# Mutating a minibinder against an APOBEC-3C-like enzyme

The binding site on the DNA dC->dU-editing enzyme APOBEC-3C-like, from Hystricomorpha, mixes aromatic side chains with charged residues and exposed backbone. A binder must bury the nonpolar surface while replacing the water around the polar groups with suitable partners. All structures and binding outcomes here are computed, and none is measured.

Target sequence: TFLCFEVVRQGDNRLRKGFFLNQVGPQRLHAELRFLSWFHDTWLSPYEFYQVTWYVSWSPCIECAEELTTFLANHPNVTLTIYVSRLYYHQLPAYRAGLRALAKEGACVKVMFFHDFLDCWRRFVHNGSDYFEPWDHLYQNSWDYHQILEGILK

Starting 64-residue minibinder: MTKRQRFIKKLAFVVNFSDDDNYEEKRDAVIETLKEMLKEIDDDDEDAELIREVIENLEDKDPH

The predicted pose of the binder on its target:
Amino acid sequence: TFLCFEVVRQGDNRLRKGFFLNQVGPQRLHAELRFLSWFHDTWLSPYEFYQVTWYVSWSPCIECAEELTTFLANHPNVTLTIYVSRLYYHQLPAYRAGLRALAKEGACVKVMFFHDFLDCWRRFVHNGSDYFEPWDHLYQNSWDYHQILEGILK
Amino acid sequence: MTKRQRFIKKLAFVVNFSDDDNYEEKRDAVIETLKEMLKEIDDDDEDAELIREVIENLEDKDPH
Repeated sequence: TFLCFEVVRQGDNRLRKGFFLNQVGPQRLHAELRFLSWFHDTWLSPYEFYQVTWYVSWSPCIECAEELTTFLANHPNVTLTIYVSRLYYHQLPAYRAGLRALAKEGACVKVMFFHDFLDCWRRFVHNGSDYFEPWDHLYQNSWDYHQILEGILK
Repeated sequence: MTKRQRFIKKLAFVVNFSDDDNYEEKRDAVIETLKEMLKEIDDDDEDAELIREVIENLEDKDPH
């Protein structure tokens, strides 16, 4: 998974942007968990409030959803919004349940539309006049996933 | 962010977020481009580490 993030500390509006990829090899670690480890070790304080935004190529797997849900339960000072390009194994009950648990814990999970891809591009890839090139069926793909996600979270 | 880092991130974005019919062709082209770039960069350069990380992810069959 390719994960772009933005963290805003609300007290002073300090901002951090970055990205994570899955760590591959013998010590495999998913991008979501790499973010949590980094955020916990470098930024997290119980006396601050944080707005965390993710743009991810795939929605979280079962294990990552469980770890995220536990993290949010233990850190009510963190607000998480997750923009997903695609829904990973959305037809399987366990993966659907993982997304429901995240939403119930207060995470805002949304499917990316054109504007969201453009925002991600401008924030993390290029912040000049270089143009973002959409792909065929972008809107229809986003709309299809949106309807699936609405059904999951209903 | 350097011009080279921006280009590496652009390639990673395009192949990971795009959802079009020619994904396999696009992925293979990006891997080839990154491997050619890697030949011209010192092994201990931060950009080389980033390129290797992107290539490893694209060659991994499990997207998650």

Each mutant is made from, and compared with, the current lead, initially the starting design. Mutations and numbered positions always refer to the binder.

## R6F + F17N

R6F + F17N is predicted to weaken binding greatly. The binder's Phe17, in helix 1, fills a pocket lined by target Phe2, Tyr55, Val56, Met112 and Phe117. The smaller, polar asparagine hydrogen-bonds to target Ser85 but abandons most of that lining. This probably outweighs the new contacts of phenylalanine 6 around target Val125.

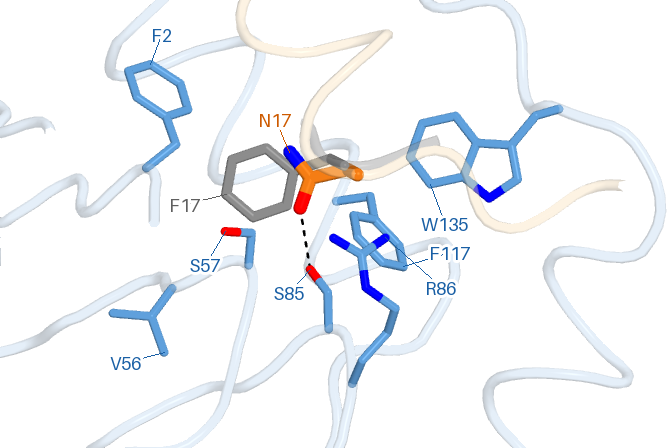
F17N beside target Phe2, Ser85 and Phe117, with the old side chain gray, the new one orange and target residues blue. Here and below, any dashes link polar atoms that lie close in one sampled model; the description keeps to bonds found in a majority of the models.

## E56L + D62S + H64Y

Predicted affinity is essentially unchanged by E56L + D62S + H64Y, so the lead stays. At the C-terminus, tyrosine preserves histidine's packing against target His30, Trp58 and Tyr88, trading hydrogen bonds to His30 for one to Glu32. Position 62 loses its backbone bond to target Arg28, and position 56 remains peripheral.

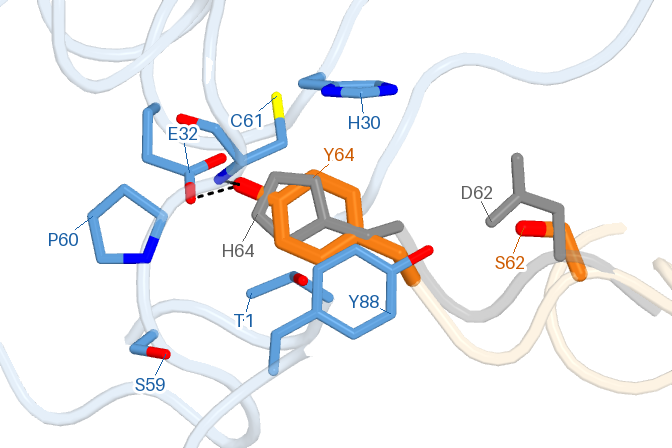
H64Y and D62S near target His30, Glu32 and Tyr88.

## R6Y + F13L + D60E

R6Y + F13L + D60E ranks lower. The binder's Phe13, in helix 1, covers target Cys120, Trp121, Val125 and Phe132, whereas leucine reaches only Val125. Position 60 also loses its salt bridge to target Arg28. Either loss could outweigh the hydrogen bond from tyrosine 6 to target Asp130.

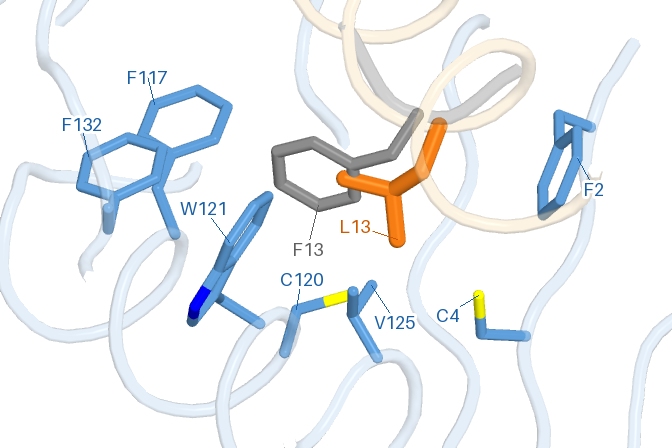
F13L facing target Cys120, Trp121, Val125 and Phe132.

## F17W + N57S

Predicted affinity decreases sharply with F17W + N57S. Tryptophan retains the pocket contacts but loses the backbone hydrogen bond to target Ser85, suggesting that its double ring fits awkwardly. In helix 3, serine drops the bond that the binder's Asn57 makes to the backbone of target Asn22, which may also contribute.

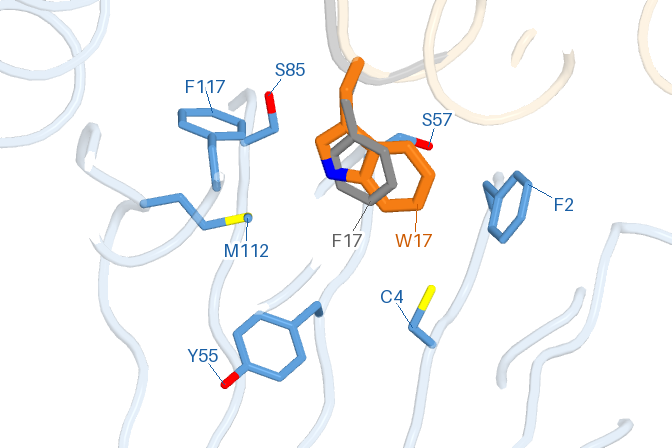
F17W among target Phe2, Tyr55, Met112 and Phe117.

## R6A + L50H

R6A + L50H is expected to hurt binding. Position 6 exchanges glancing contacts for packing against target Asn127, while position 50, in helix 3, still meets target Phe19. The contacts offer no clear explanation, although polar histidine may suit that ring less well than leucine.

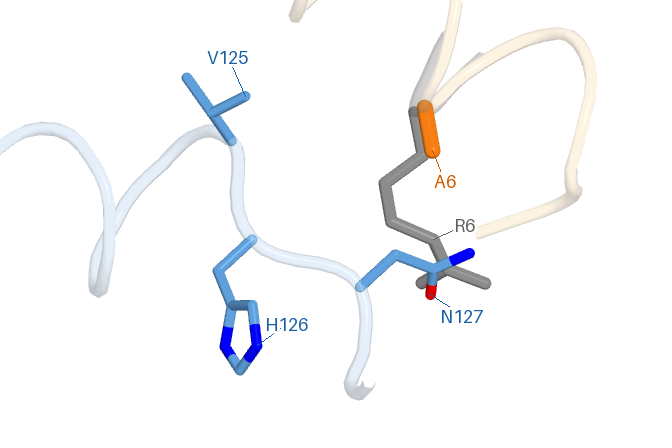
R6A near target Val125, His126 and Asn127.

## R6Q + I8V + N16D

The R6Q + I8V + N16D mutant is predicted to bind more weakly. Aspartate 16, in helix 1, adds hydrogen bonds to target Ser57 and the Phe2 backbone, but these may not repay the cost of burying a charge beside an aromatic ring. Position 6 remains marginal, and position 8 makes no consistent contact.

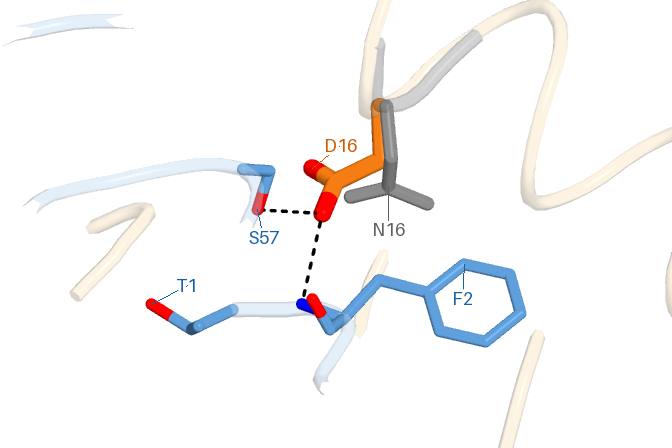
N16D beside target Thr1, Phe2 and Ser57.

## F13L + D19E

F13L + D19E also ranks lower. Leucine again leaves target Cys120, Trp121 and Phe132, despite reaching Phe2. In the loop after helix 1, glutamate gives up the contacts of the binder's Asp19 with target Trp135 and Asn141 for Arg86 and Tyr145. The recurring loss at position 13 is a likely cause.

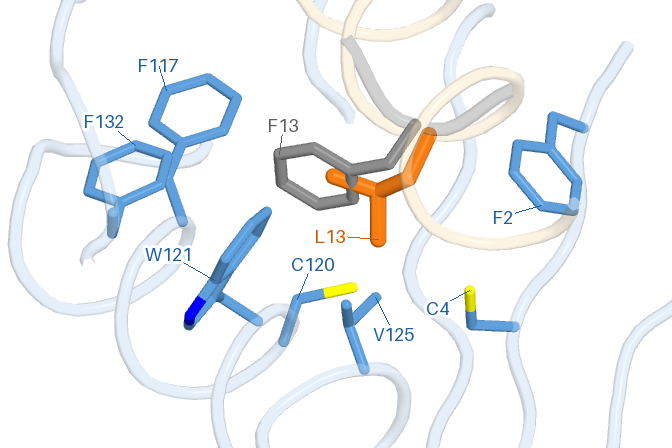
F13L among target Phe2, Trp121, Val125 and Phe132.

## S18Y + E53Y

S18Y + E53Y ranks level with the current lead and is not retained. Tyrosine 53, in helix 3, replaces a salt bridge to target Arg34 with hydrogen bonds to Arg34 and the Leu21 backbone, apparently an even trade. Tyrosine 18 simply repeats serine's contacts with target Arg86 and Trp135.

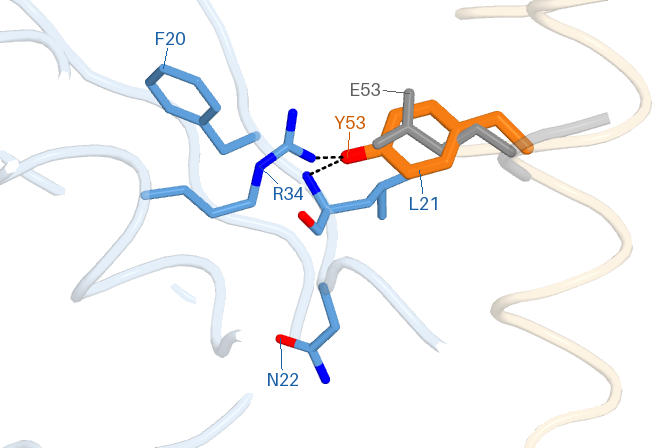
E53Y near target Leu21 and Arg34.

## F13M + D19K

A large decrease in predicted affinity follows F13M + D19K. Methionine keeps much of position 13's packing but misses target Phe132 and offers no flat ring. Lysine 19 loses the hydrogen bonds to target Asn141 and lies against Arg86, where like charges may repel.

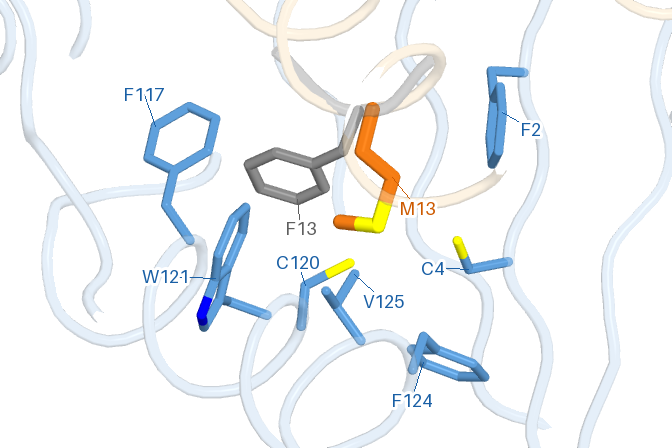
F13M facing target Cys120, Trp121 and Val125.

## A12G + D62E

A12G + D62E is predicted to weaken binding. Removing the methyl group at position 12 nearly eliminates contact with target Phe2, and glycine may destabilize helix 1. The C-terminal loop also loses the backbone hydrogen bond from position 62 to target Arg28.

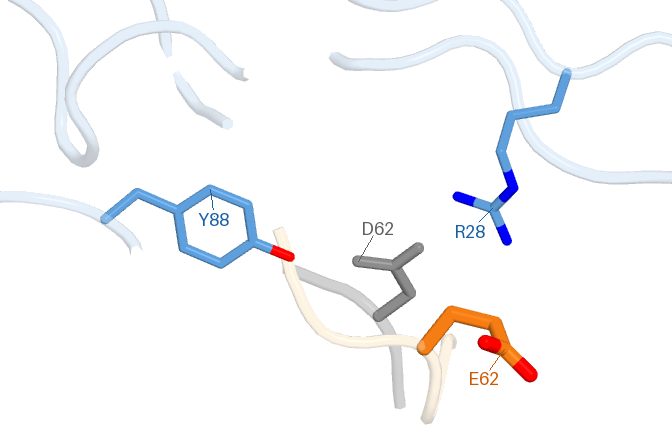
D62E near target Arg28 and Tyr88.

## K9L + S18G

K9L + S18G ranks higher and becomes the current lead. In helix 1, lysine 9 contacts target Phe19, while leucine reaches Phe2 as well, plausibly a better match for these nonpolar rings. Glycine 18 keeps the backbone bond to target Arg86, and the binder's Asp20 gains a salt bridge to that arginine, although the loop sheds some contacts with target Trp135 and Asn141. Either mutation could be responsible.

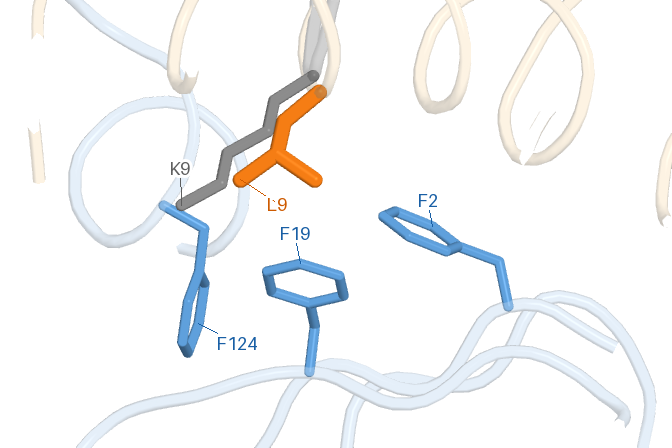
K9L beside target Phe2, Phe19 and Phe124.

## N16M + H64K

Predicted affinity increases with N16M + H64K, and both are carried forward. Methionine 16 extends asparagine's packing from target Phe2 to Thr1 and Leu21. Lysine 64 gives up hydrogen bonds to target His30 and Tyr88 but bonds to Thr1 and forms a salt bridge with Glu32. Added nonpolar burial and charge pairing may both contribute.

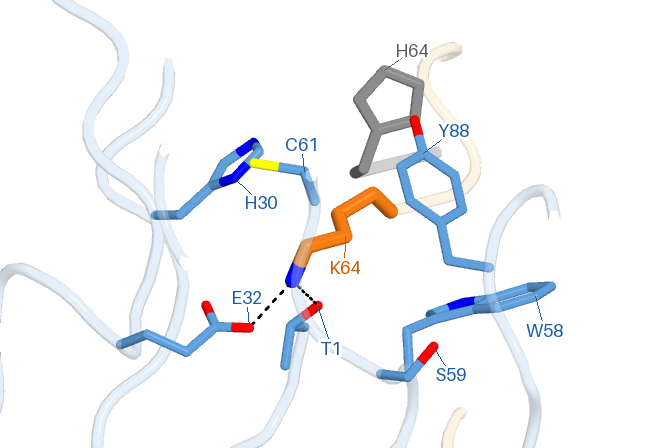
H64K among target Thr1, His30, Glu32 and Tyr88.

## V14Y + D21E + K61P

V14Y + D21E + K61P leaves the ranking about the same, and the lead stands. Where valine has no stable contact, tyrosine 14 extends from helix 1 to target Trp121, Phe132 and Trp135 and hydrogen-bonds to the Glu133 backbone. Any gain may be offset by glutamate 21 approaching target Asp136, or by the binder's Lys10 leaving target Trp121 and Asp130. Position 61 stays outside the interface.

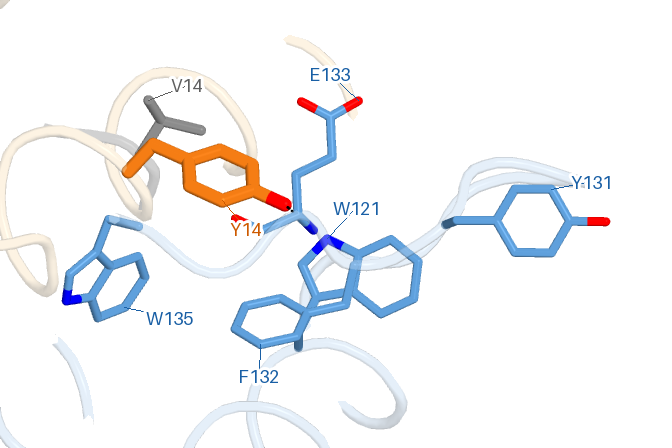
V14Y near target Trp121, Phe132, Glu133 and Trp135.

## Q5A + D20E + E56A

No appreciable change in binding is predicted for Q5A + D20E + E56A, which is not kept. Glutamate 20 preserves the salt bridge to target Arg86, and alanine 56 still meets target Val24. Position 5 has no consistent partner, so the interface is largely conserved.

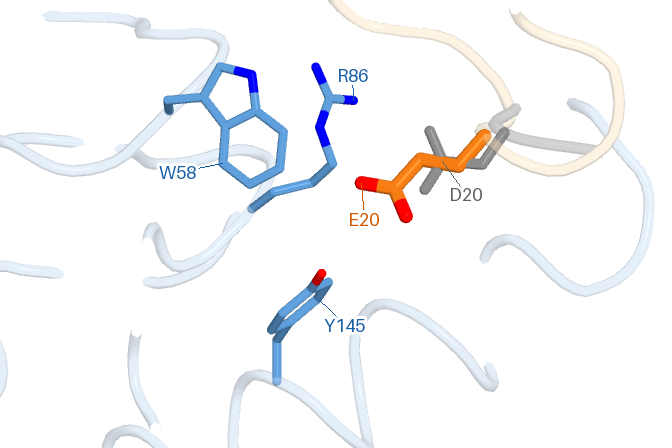
D20E beside target Arg86.

## F17Y + K64V

The F17Y + K64V mutant ranks alongside the current lead without replacing it. Tyrosine fits the pocket and hydrogen-bonds to the backbone of target Phe2, Tyr55 and Val56. Valine 64 loses the salt bridge to target Glu32 and much of the surrounding packing. The mutations may offset each other, or both may be nearly neutral.

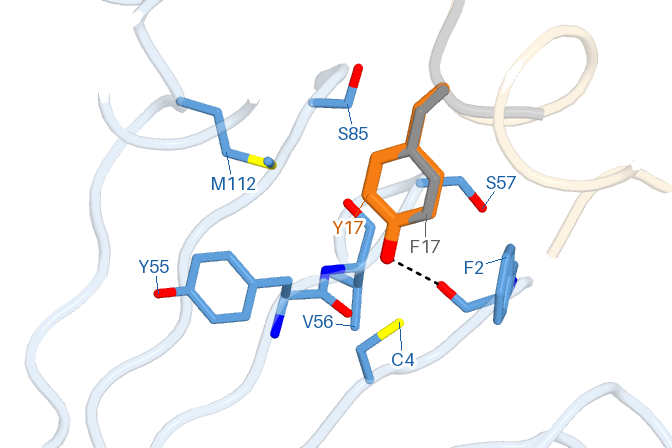
F17Y among target Phe2, Tyr55, Val56 and Met112.

## K10L + P63W

With K10L + P63W, the binder is predicted to bind more weakly. Leucine 10, in helix 1, loses lysine's salt bridge to target Asp130 and its contact with Trp121. Tryptophan 63 lies against target Asn22, Arg28, Leu29 and His30, but the backbone bond to Trp58 disappears. The added bulk apparently does not compensate for the lost polar interactions.

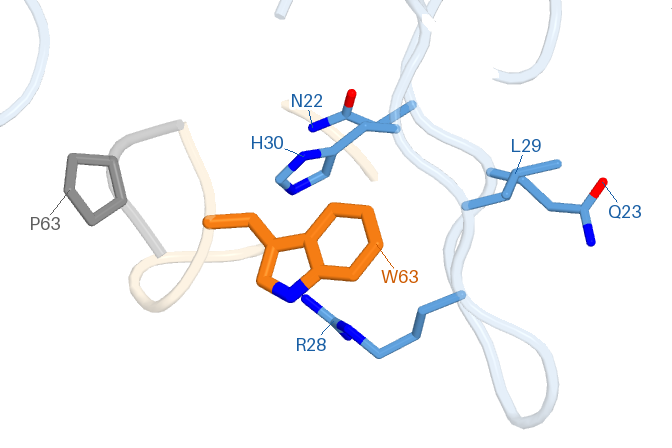
P63W near target Asn22, Arg28, Leu29 and His30, with the old binder overlaid on the new pose.

## F13I + N57M

F13I + N57M ranks far lower. Like leucine, isoleucine 13 fails to reach target Cys120, Trp121 and Phe132. Methionine 57 gains contact with target Phe2 but cannot keep asparagine's hydrogen bond to the Asn22 backbone. Both changes echo earlier losses, so both may matter.

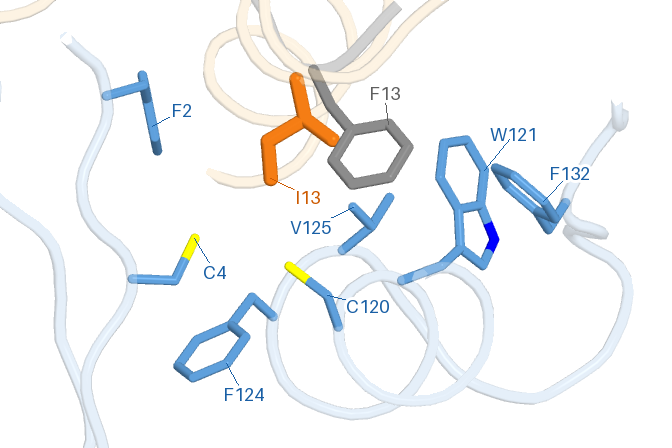
F13I facing target Phe2, Trp121, Val125 and Phe132.

## R6Q + L9F

Predicted affinity holds steady with R6Q + L9F, and the lead is unchanged. Phenylalanine 9 adds contacts with target Cys4, Phe124 and Val125, and glutamine 6 removes a positive charge near target Lys17. However, the binder's Phe13 loses target Val125 and the salt bridge from position 20 breaks, possibly cancelling those gains.

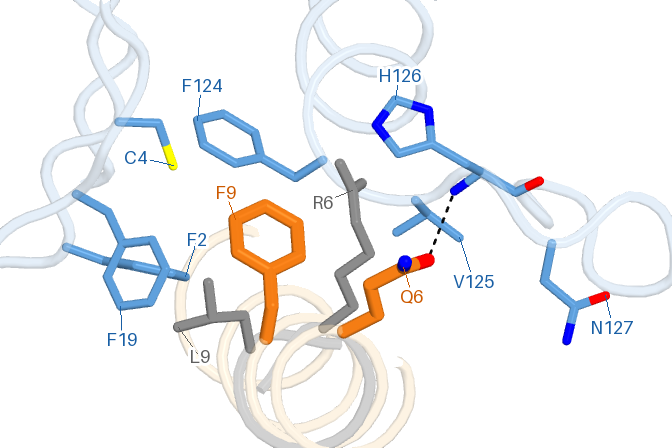
L9F and R6Q near target Phe19, Phe124, Val125 and His126.

## R6Q + V14Y + P63R

R6Q + V14Y + P63R is predicted to strengthen binding and becomes the current lead. Glutamine 6 hydrogen-bonds to target His126 and avoids arginine's like-charge approach to target Lys17. Tyrosine 14 again covers target Trp121, Phe132 and Trp135, this time with the binder's Lys10 still paired to target Asp130. Arginine 63 adds packing against target Trp58, despite nearing Arg86. R6Q and V14Y each appear earlier without a net gain, so credit belongs only to the combination.

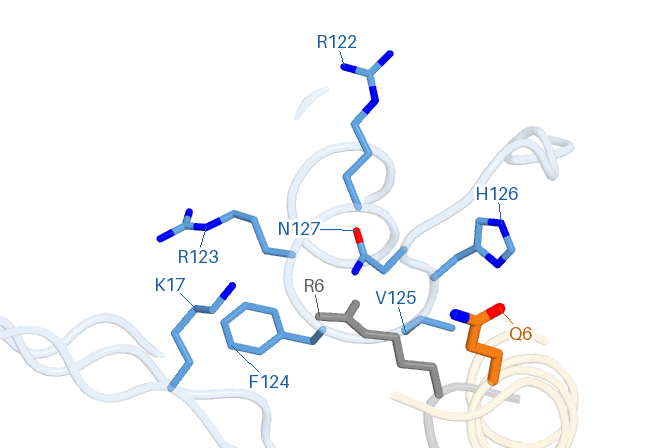
R6Q near target Lys17, His126 and Asn127.

## The final design

The best design overall carries R6Q + K9L + V14Y + N16M + S18G + P63R + H64K. It ranks far higher than the start, and its interface is predicted with confidence.

Final sequence: MTKRQQFILKLAFYVMFGDDDNYEEKRDAVIETLKEMLKEIDDDDEDAELIREVIENLEDKDRK

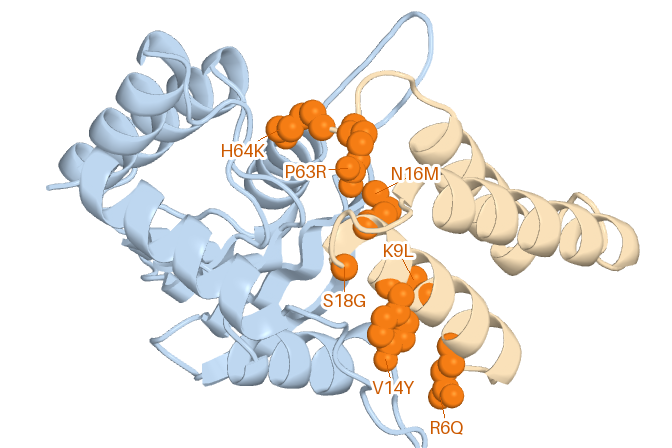
The final complex, with the target pale blue, the binder pale orange and side chains that differ from the start as orange spheres.

## What the target wants from a binder

The predictions favor a nonpolar face on helix 1, centered on two aromatic residues. Position 13 suits phenylalanine against target Trp121 and Phe132, since every mutant with a non-aromatic replacement ranks lower. Position 17 suits phenylalanine, with tyrosine tolerated, in the pocket by target Tyr55 and Met112. Leucine 9, alanine 12, tyrosine 14 and methionine 16 extend this face, and leucine 50 in helix 3 covers target Phe19.

Around that core, the favored designs pair charges: lysine 10 with target Asp130, an acid at 20 with target Arg86, and lysine 64 with target Glu32, though valine 64 is tolerated alongside F17Y. They also keep asparagine 57 bonded to the backbone of target Asn22.

The predictions argue against asparagine or tryptophan at position 17, glycine at 12, aspartate at 16, lysine at 19 and removal of the polar groups at 10 and 57. Because every mutant combines changes, these preferences remain inferences, best supported at position 13.